Client: The target is Glutaredoxin-C6-like from malvids, possibly a single domain: MALSKAKQIVSSAPVVVFSKSYCGFCNRVKQLFTQLGAAYKAIELDEERDGYEIQSALAEWTGRRTVPNVFISSKHIGGSDS

The starting antibody Fv is: VH: EVQLQESGPSLVKPSQTLSLTCSVTGDSRRRRSLSWIRKFPGNKLEYMGYIDQNEVKYYHPSLKSRISITRDTSKNQHYLQLSSVTTEDTATYYCANGSLKYWGEGTLVTVSA VL: DIVLTQSPATLSVTPGDSVSLSCRASQSIGTMLHWYQQKSHESPRLLIKYASTLQSGIPSRFSGSGSGTDFTLSINSVETEDFGMYFCQQTINYPFTFGGGTKLEIK

Co-folded model of the target and the binder:
Amino acid sequence: MALSKAKQIVSSAPVVVFSKSYCGFCNRVKQLFTQLGAAYKAIELDEERDGYEIQSALAEWTGRRTVPNVFISSKHIGGSDS
Amino acid sequence: EVQLQESGPSLVKPSQTLSLTCSVTGDSRRRRSLSWIRKFPGNKLEYMGYIDQNEVKYYHPSLKSRISITRDTSKNQHYLQLSSVTTEDTATYYCANGSLKYWGEGTLVTVSA
Amino acid sequence: DIVLTQSPATLSVTPGDSVSLSCRASQSIGTMLHWYQQKSHESPRLLIKYASTLQSGIPSRFSGSGSGTDFTLSINSVETEDFGMYFCQQTINYPFTFGGGTKLEIK
Repeated sequence: MALSKAKQIVSSAPVVVFSKSYCGFCNRVKQLFTQLGAAYKAIELDEERDGYEIQSALAEWTGRRTVPNVFISSKHIGGSDS
Repeated sequence: EVQLQESGPSLVKPSQTLSLTCSVTGDSRRRRSLSWIRKFPGNKLEYMGYIDQNEVKYYHPSLKSRISITRDTSKNQHYLQLSSVTTEDTATYYCANGSLKYWGEGTLVTVSA
Repeated sequence: DIVLTQSPATLSVTPGDSVSLSCRASQSIGTMLHWYQQKSHESPRLLIKYASTLQSGIPSRFSGSGSGTDFTLSINSVETEDFGMYFCQQTINYPFTFGGGTKLEIK
């Protein structure tokens, strides 16, 4: 259920950033895409009702539990350390 | 509607540990991110740190050796502990959600001998 | 640490005036700048996120602009309920920091 939602979100935009609203690294990644003129969709996991379940599903699917967790063209790119 | 309320002692002696509780009501989620912010006399605000729904924590570097932010999800409560306080820790303490949209009422804590 | 400098420290106006409050960052913060209002004996209230995004429930007379280092909060036709403190906050780098505030007071 959460995994299928995560995959649907990832397919919904060319760039998807799973994020948390208080995360400085997430905000730097968002600002980078803005500076490049890239359209991106941010999912604030700390504000989503099922954000805990989505983050857990992303960890199982991709191996990355942390934010930011970035997908480009539905391909997992990683986080700020990738 | 989400409501946040700070509680704890209003007076703490120097060298003691300041302990505050933030109670969250009106939210069915048991795991929620929460931040602590304080306002010093003179209107200076400081972002102290947070704990998120996955137990990831951040502490302000100047507080890192003295601060602990924890949670009890069964009680929907969050806790701030600040050890070895001095008069410089006198402030109004707030809890707020991660995006700083929902704030508690704040509680004034005075550190005095 | 990124320093946010707010000016003026105090702004005295009559209801109905339009005003602008300044926030200047010591280095570029992109658009990761947020505005809060705090009235006497109240908690801070989030007005604007990301320099210009008006939050739900905030009157449309509030607006924000700027990017990089220079930011402005504008209030078109100040109402009596708008008097109080205004703070900016950056969230691009830890530690997150607030400006020193601007007091909006009745003339």

Consultant: Every structure and every gain or loss described here is computed, not measured.

Client: Numbering each chain sequentially, how does VH D52Q + VL G30Q + VL T31L fare?

Consultant: It is inferior by the score. Neither this mutant nor the starting design can be placed reliably on the target, so contacts offer no explanation. The starting design remains our template, the best design so far.

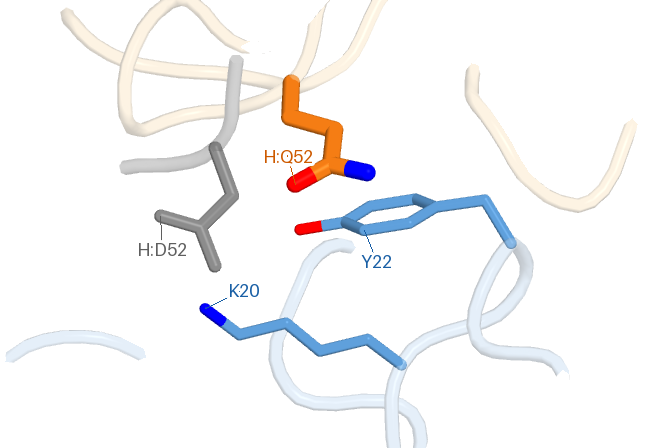
VH D52Q is shown with the old side chain in gray, the new in orange, and target Lys20 and Tyr22 in blue. These views use one predicted model apiece and draw its polar contacts as dashes; the text follows the consensus of the predictions, so the two can differ.

Client: What about VH R31V + VH G98K + VL G30R?

Consultant: Predicted affinity is lower. The binding mode is still too uncertain to interpret, and the template stays.

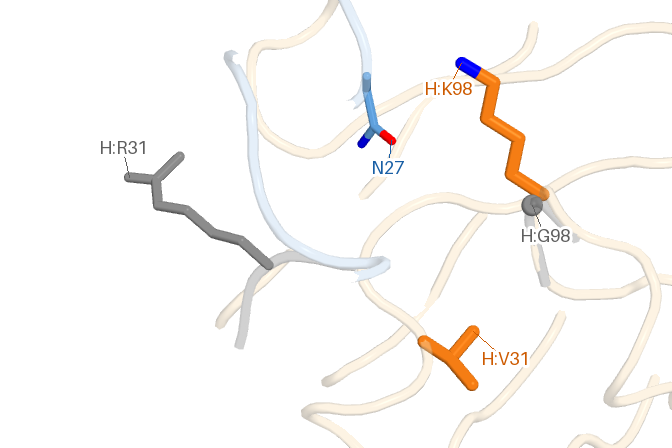
VH G98K + VH R31V with target Asn27, the old binder overlaid on the new pose.

Client: And VH R31Y alone?

Consultant: This is expected to be a stronger binder and becomes the template. A credible pose emerges, with Tyr31 in CDR-H1 resting against target Glu47. The ring may offer a better packing surface than flexible arginine, though there are no reliable earlier contacts to compare.

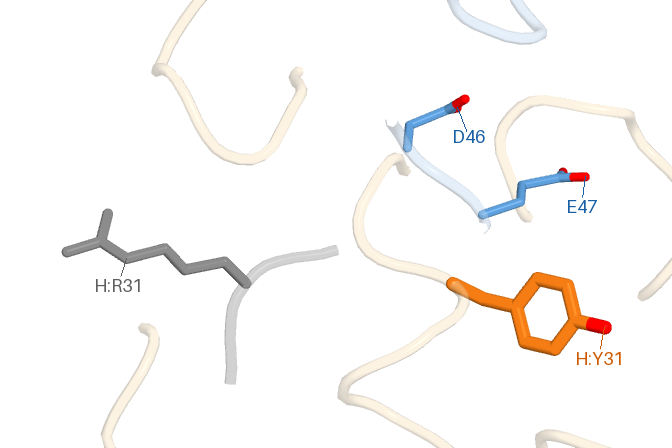
VH R31Y with target Asp46 and Glu47, the old binder overlaid on the new pose.

Client: What does VH Q53W + VL I92L do?

Consultant: Predicted affinity is higher, and both mutations are kept. In CDR-H2, Gln53 touches target Asp46 and hydrogen-bonds to the Leu45 backbone. Tryptophan spreads across target Lys20, Leu45, Asp46, Gly51 and Tyr52 and hydrogen-bonds to Gln55. VH Ser33, Asn54 and Ser99 gain contacts, while VH Arg30 leaves target Glu47 and Glu48. VL Leu92 repeats isoleucine's contacts, so the broad indole is the likelier contributor, though it is not tested alone.

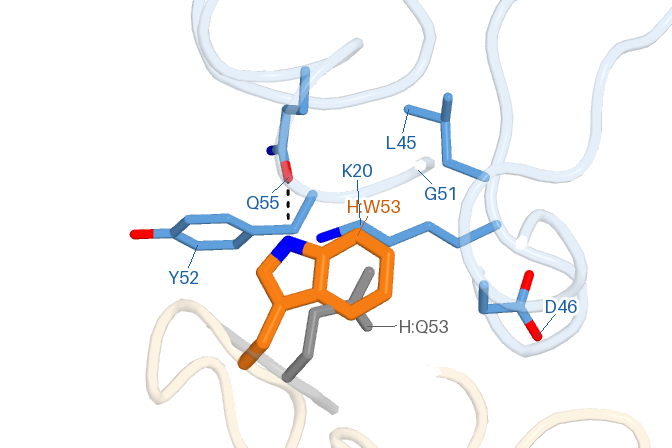
VH Q53W with target Lys20, Leu45, Asp46, Gly51, Tyr52 and Gln55.

Client: How about VH D52W + VL L92G?

Consultant: It is far inferior by the score and is discarded. In the template, VH Asp52 forms a salt bridge with target Lys20 and a hydrogen bond with Tyr22, while VL Leu92 lies against target Arg28 and Gln31. The mutant has no dependable pose; added bulk, lost charge or the missing leucine could each be responsible.

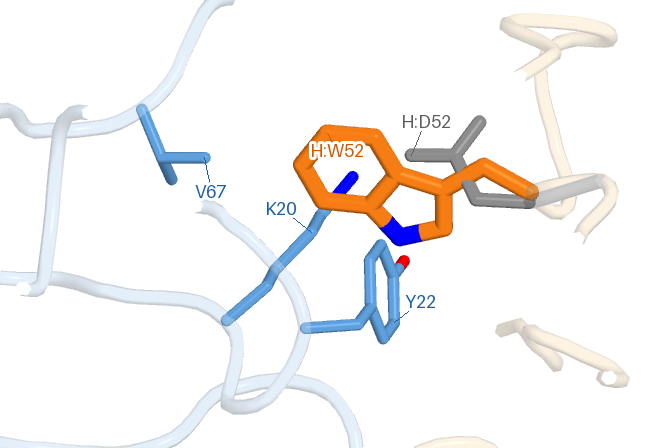
VH D52W, overlaid on the earlier pose, with target Lys20, Tyr22 and Val67.

Client: What happens with VH N54D?

Consultant: It is superior by the score, giving a new template. VH Asn54 hydrogen-bonds to target Lys20 and Gln55. Aspartate keeps the Gln55 bond and adds packing and a salt bridge with target Arg65. A negative charge on a similarly sized side chain probably suits this basic patch.

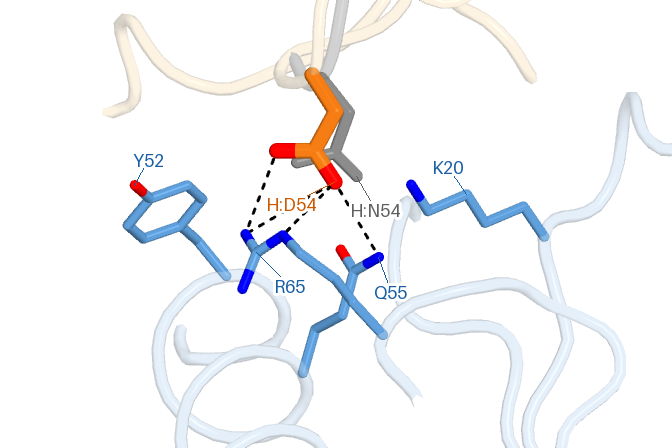
VH N54D with target Lys20, Tyr52, Gln55 and Arg65.

Client: And VH G98V + VL M32H?

Consultant: Predicted affinity is much lower, so neither is kept. Valine in CDR-H3 packs against target Tyr22 and Asp46, which glycine only grazes, but VH Ser33 loses its hold on Tyr22 and VH Ser99 its backbone bond to target Ser21. In CDR-L1, histidine retains methionine's contact with target Asn27 but not Lys30. Either mutation could be costly.

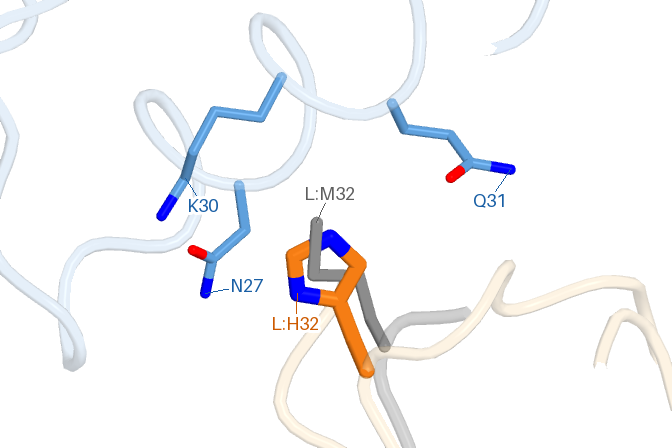
VL M32H with target Asn27, Lys30 and Gln31.

Client: What about VL L92V + VL Y94F?

Consultant: A weaker binder is expected, and the template stands. In CDR-L3, the shorter valine keeps the backbone hydrogen bond to target Arg28 but no longer packs against Arg28 or Gln31. Phenylalanine lacks the hydroxyl for bonding to the backbone of target Tyr22 and Gly24, and VL Phe96 also loses Gly24. Both mutations plausibly contribute.

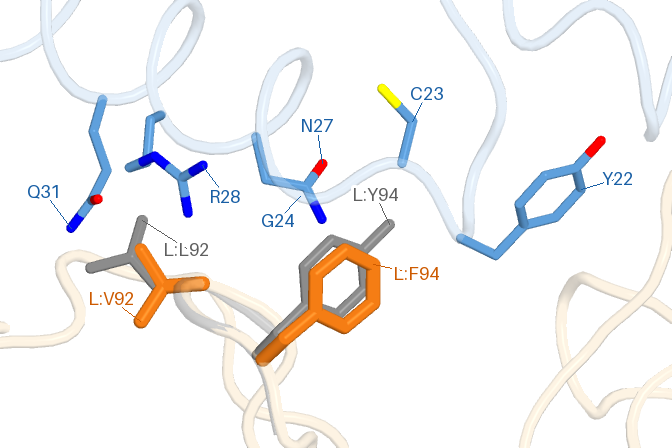
VL L92V + VL Y94F with target Tyr22, Cys23, Gly24, Asn27, Arg28 and Gln31.

Client: How does VL T91Y compare?

Consultant: It is inferior by the score and is dropped. Threonine hydrogen-bonds to target Asn27 through both backbone and side chain; tyrosine keeps only the backbone bond. Neighboring VL Leu92 loses its backbone bond to target Arg28, suggesting that the large ring disturbs the loop.

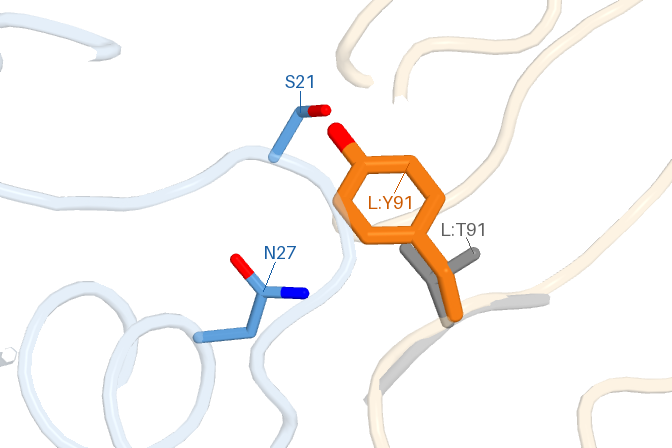
VL T91Y with target Ser21 and Asn27.

Client: And VH Y31F + VL M32R + VL N93D?

Consultant: This mutant is expected to bind much more weakly and is set aside. VH Tyr31 has no persistent target contact in the current template, and phenylalanine adds none. VL Asp93 turns a hydrogen bond with target Arg28 into a salt bridge, but VL Leu92 loses its backbone bond there. VL Arg32 replaces packing against target Lys30 with a nearby like charge, and that repulsion may help outweigh the gains.

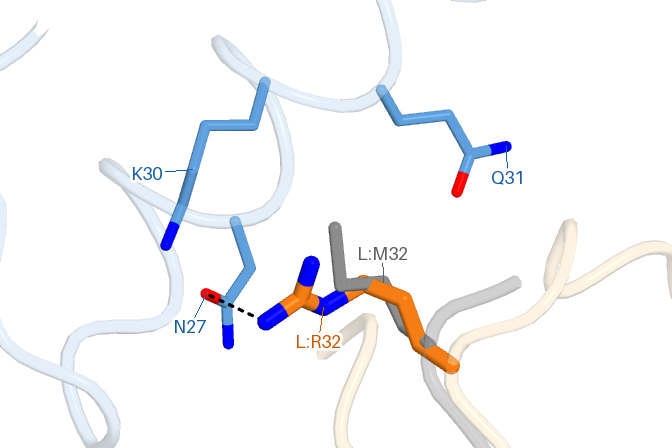
VL M32R with target Asn27, Lys30 and Gln31.

Client: What comes of VH Y50F + VL G30R + VL Y94F?

Consultant: Predicted affinity is far lower, leaving the template unchanged. VH Phe50 still meets target Tyr22, but the pose shifts and VH Ser33 loses that residue. VL Arg30 finds no lasting partner where glycine brushes target Gln31, and VL Phe94 again forfeits the bonds to the target backbone. New contacts elsewhere apparently fail to compensate. The VL Tyr94 hydroxyl looks valuable, although it is never removed alone.

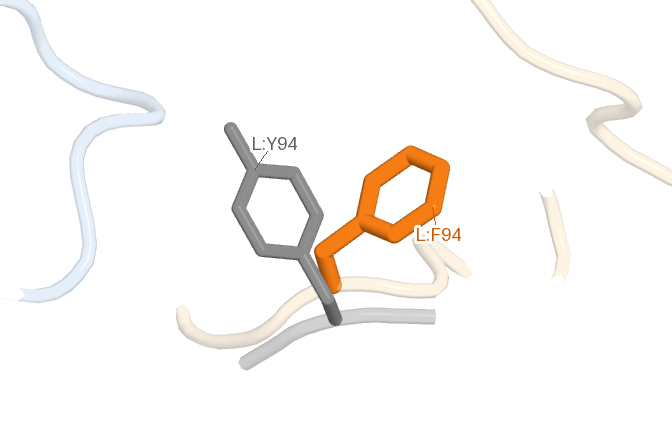
VL Y94F, the old binder overlaid on the new pose, with no target residue near enough to draw.

Client: What about VL M32T by itself?

Consultant: By the score it is inferior, so methionine stays. Threonine touches target Asn27 but seems too short to reach Lys30. VL Tyr50 gains hydrogen bonds to both, while VL Tyr94 loses its bond to the backbone of target Tyr22.

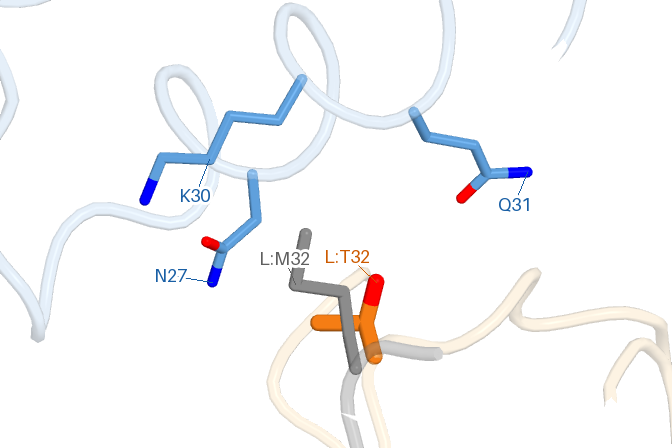
VL M32T with target Asn27, Lys30 and Gln31.

Client: And VH R29M + VL M32F + VL T91S?

Consultant: A stronger binder is predicted, and all three enter the template. VL Phe32 covers target Asn27 and Lys30, as methionine does, and extends to Gln31, while VL Leu92 gains packing against Asn27. VL Ser91 keeps only the backbone bond to target Asn27, and VH Met29 gives up arginine's contact with target Arg49. The ring's wider coverage of the helix may drive the gain, but the mutations are not separated.

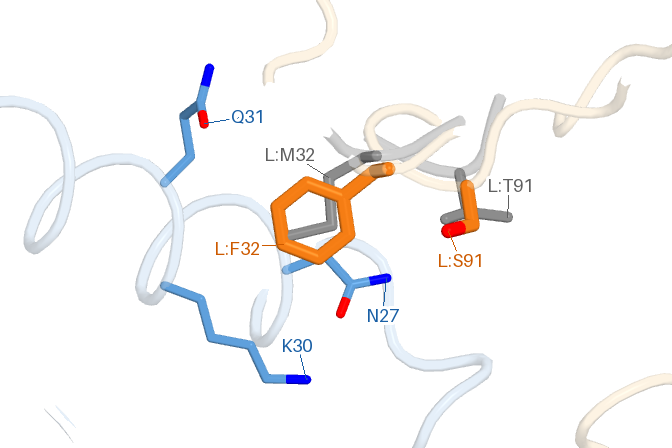
VL M32F + VL T91S with target Asn27, Lys30 and Gln31.

Client: How does VH G98S + VL Y50T do?

Consultant: Its predicted affinity is lower, and neither mutation is adopted. VH Ser98 adds packing against target Tyr22 and a hydrogen bond to Asp46, while VL Thr50 loses only tyrosine's glancing contacts with target Ser21 and Glu44. These contacts do not explain the decline.

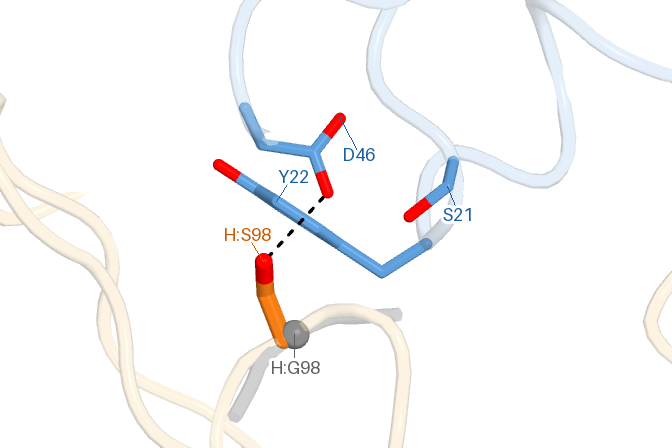
VH G98S with target Ser21, Tyr22 and Asp46.

Client: What does VH D52Q do alone?

Consultant: It is far inferior by the score, so aspartate stays. Glutamine still touches target Lys20 and Tyr22, but the Lys20 salt bridge becomes a hydrogen bond and the Tyr22 bond disappears. VH Asp54 also loses target Arg65, and VL Tyr94 its bond to target Tyr22. The short carboxylate seems to organize a wider network.

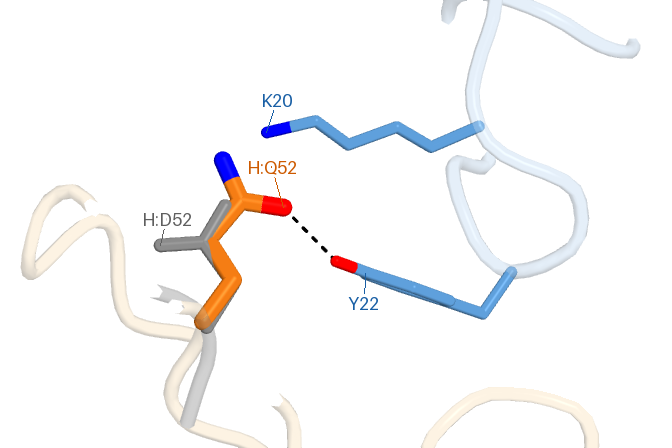
VH D52Q with target Lys20 and Tyr22.

Client: And VH Y31L + VH D52L?

Consultant: Expected binding is much weaker, and the template holds. The mutant cannot be positioned with confidence. Since VH Tyr31 has no stable contact to lose, the likelier cause is that nonpolar VH Leu52 cannot replace aspartate's bonds to target Lys20 and Tyr22.

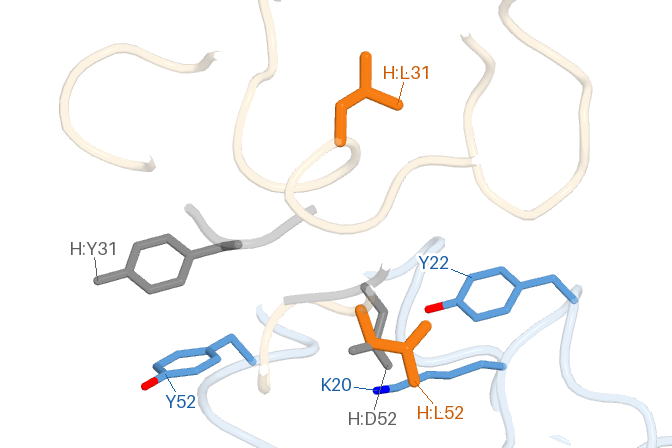
VH D52L + VH Y31L with target Lys20, Tyr22 and Tyr52.

Client: What about VL F32N?

Consultant: Predicted affinity is much lower, so phenylalanine stays. Asparagine trades packing across target Asn27, Lys30 and Gln31 for a hydrogen bond to Gln31. VL Leu92 also loses its contact with target Asn27 and its backbone bond to Arg28. Although polar, this helix apparently prefers a broad packing surface to a small amide.

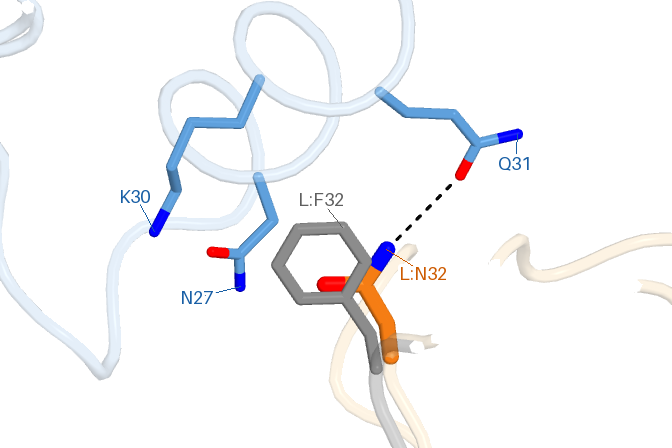
VL F32N with target Asn27, Lys30 and Gln31.

Client: Which design is best overall?

Consultant: The template carrying VH R29M + R31Y + Q53W + N54D and VL M32F + T91S + I92L. It is far superior to the start by the score, with a confidently modelled interface.

Its sequence is: VH: EVQLQESGPSLVKPSQTLSLTCSVTGDSMRYRSLSWIRKFPGNKLEYMGYIDWDEVKYYHPSLKSRISITRDTSKNQHYLQLSSVTTEDTATYYCANGSLKYWGEGTLVTVSA VL: DIVLTQSPATLSVTPGDSVSLSCRASQSIGTFLHWYQQKSHESPRLLIKYASTLQSGIPSRFSGSGSGTDFTLSINSVETEDFGMYFCQQSLNYPFTFGGGTKLEIK

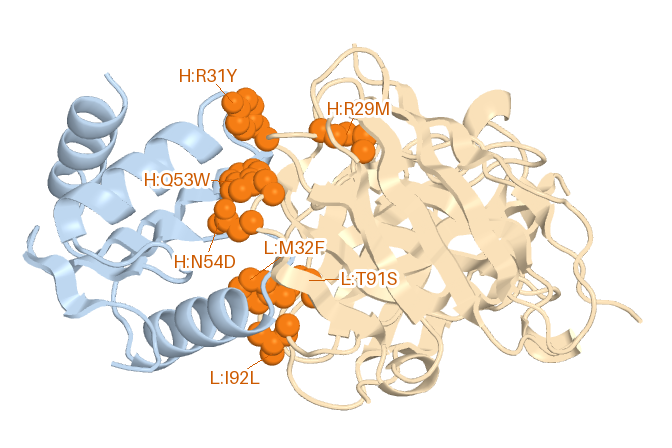
The whole final complex, with the target pale blue, the binder pale orange and side chains that differ from the start as orange spheres.

Client: What does this target want from a binder?

Consultant: In CDR-H2, the predictions favor two short acids flanking a large aromatic: VH Asp52 for target Lys20 and Tyr22, VH Asp54 for target Lys20, Gln55 and Arg65, and VH Trp53 across the surface around target Leu45 and Tyr52. VH Ser33, VH Tyr50 and VL Phe96 gather around target Tyr22, and VH Ser99 meets target Glu47.

In VL, they favor hydrophobic Phe32 and Leu92 against the target helix spanning Asn27 to Gln31. Hydrogen bonds come from the backbone of a small VL residue 91 to target Asn27, from VL Asn93 to target Arg28, and from VL Tyr94 to the backbone of target Tyr22 and Gly24.

Single mutations argue against neutralizing VH Asp52, a small polar residue at VL 32, or a bulky ring at VL 91. Combined mutants suggest, less firmly, avoiding positive charge near target Lys30, enlarging VH Gly98, shortening VL Leu92 or removing the VL Tyr94 hydroxyl.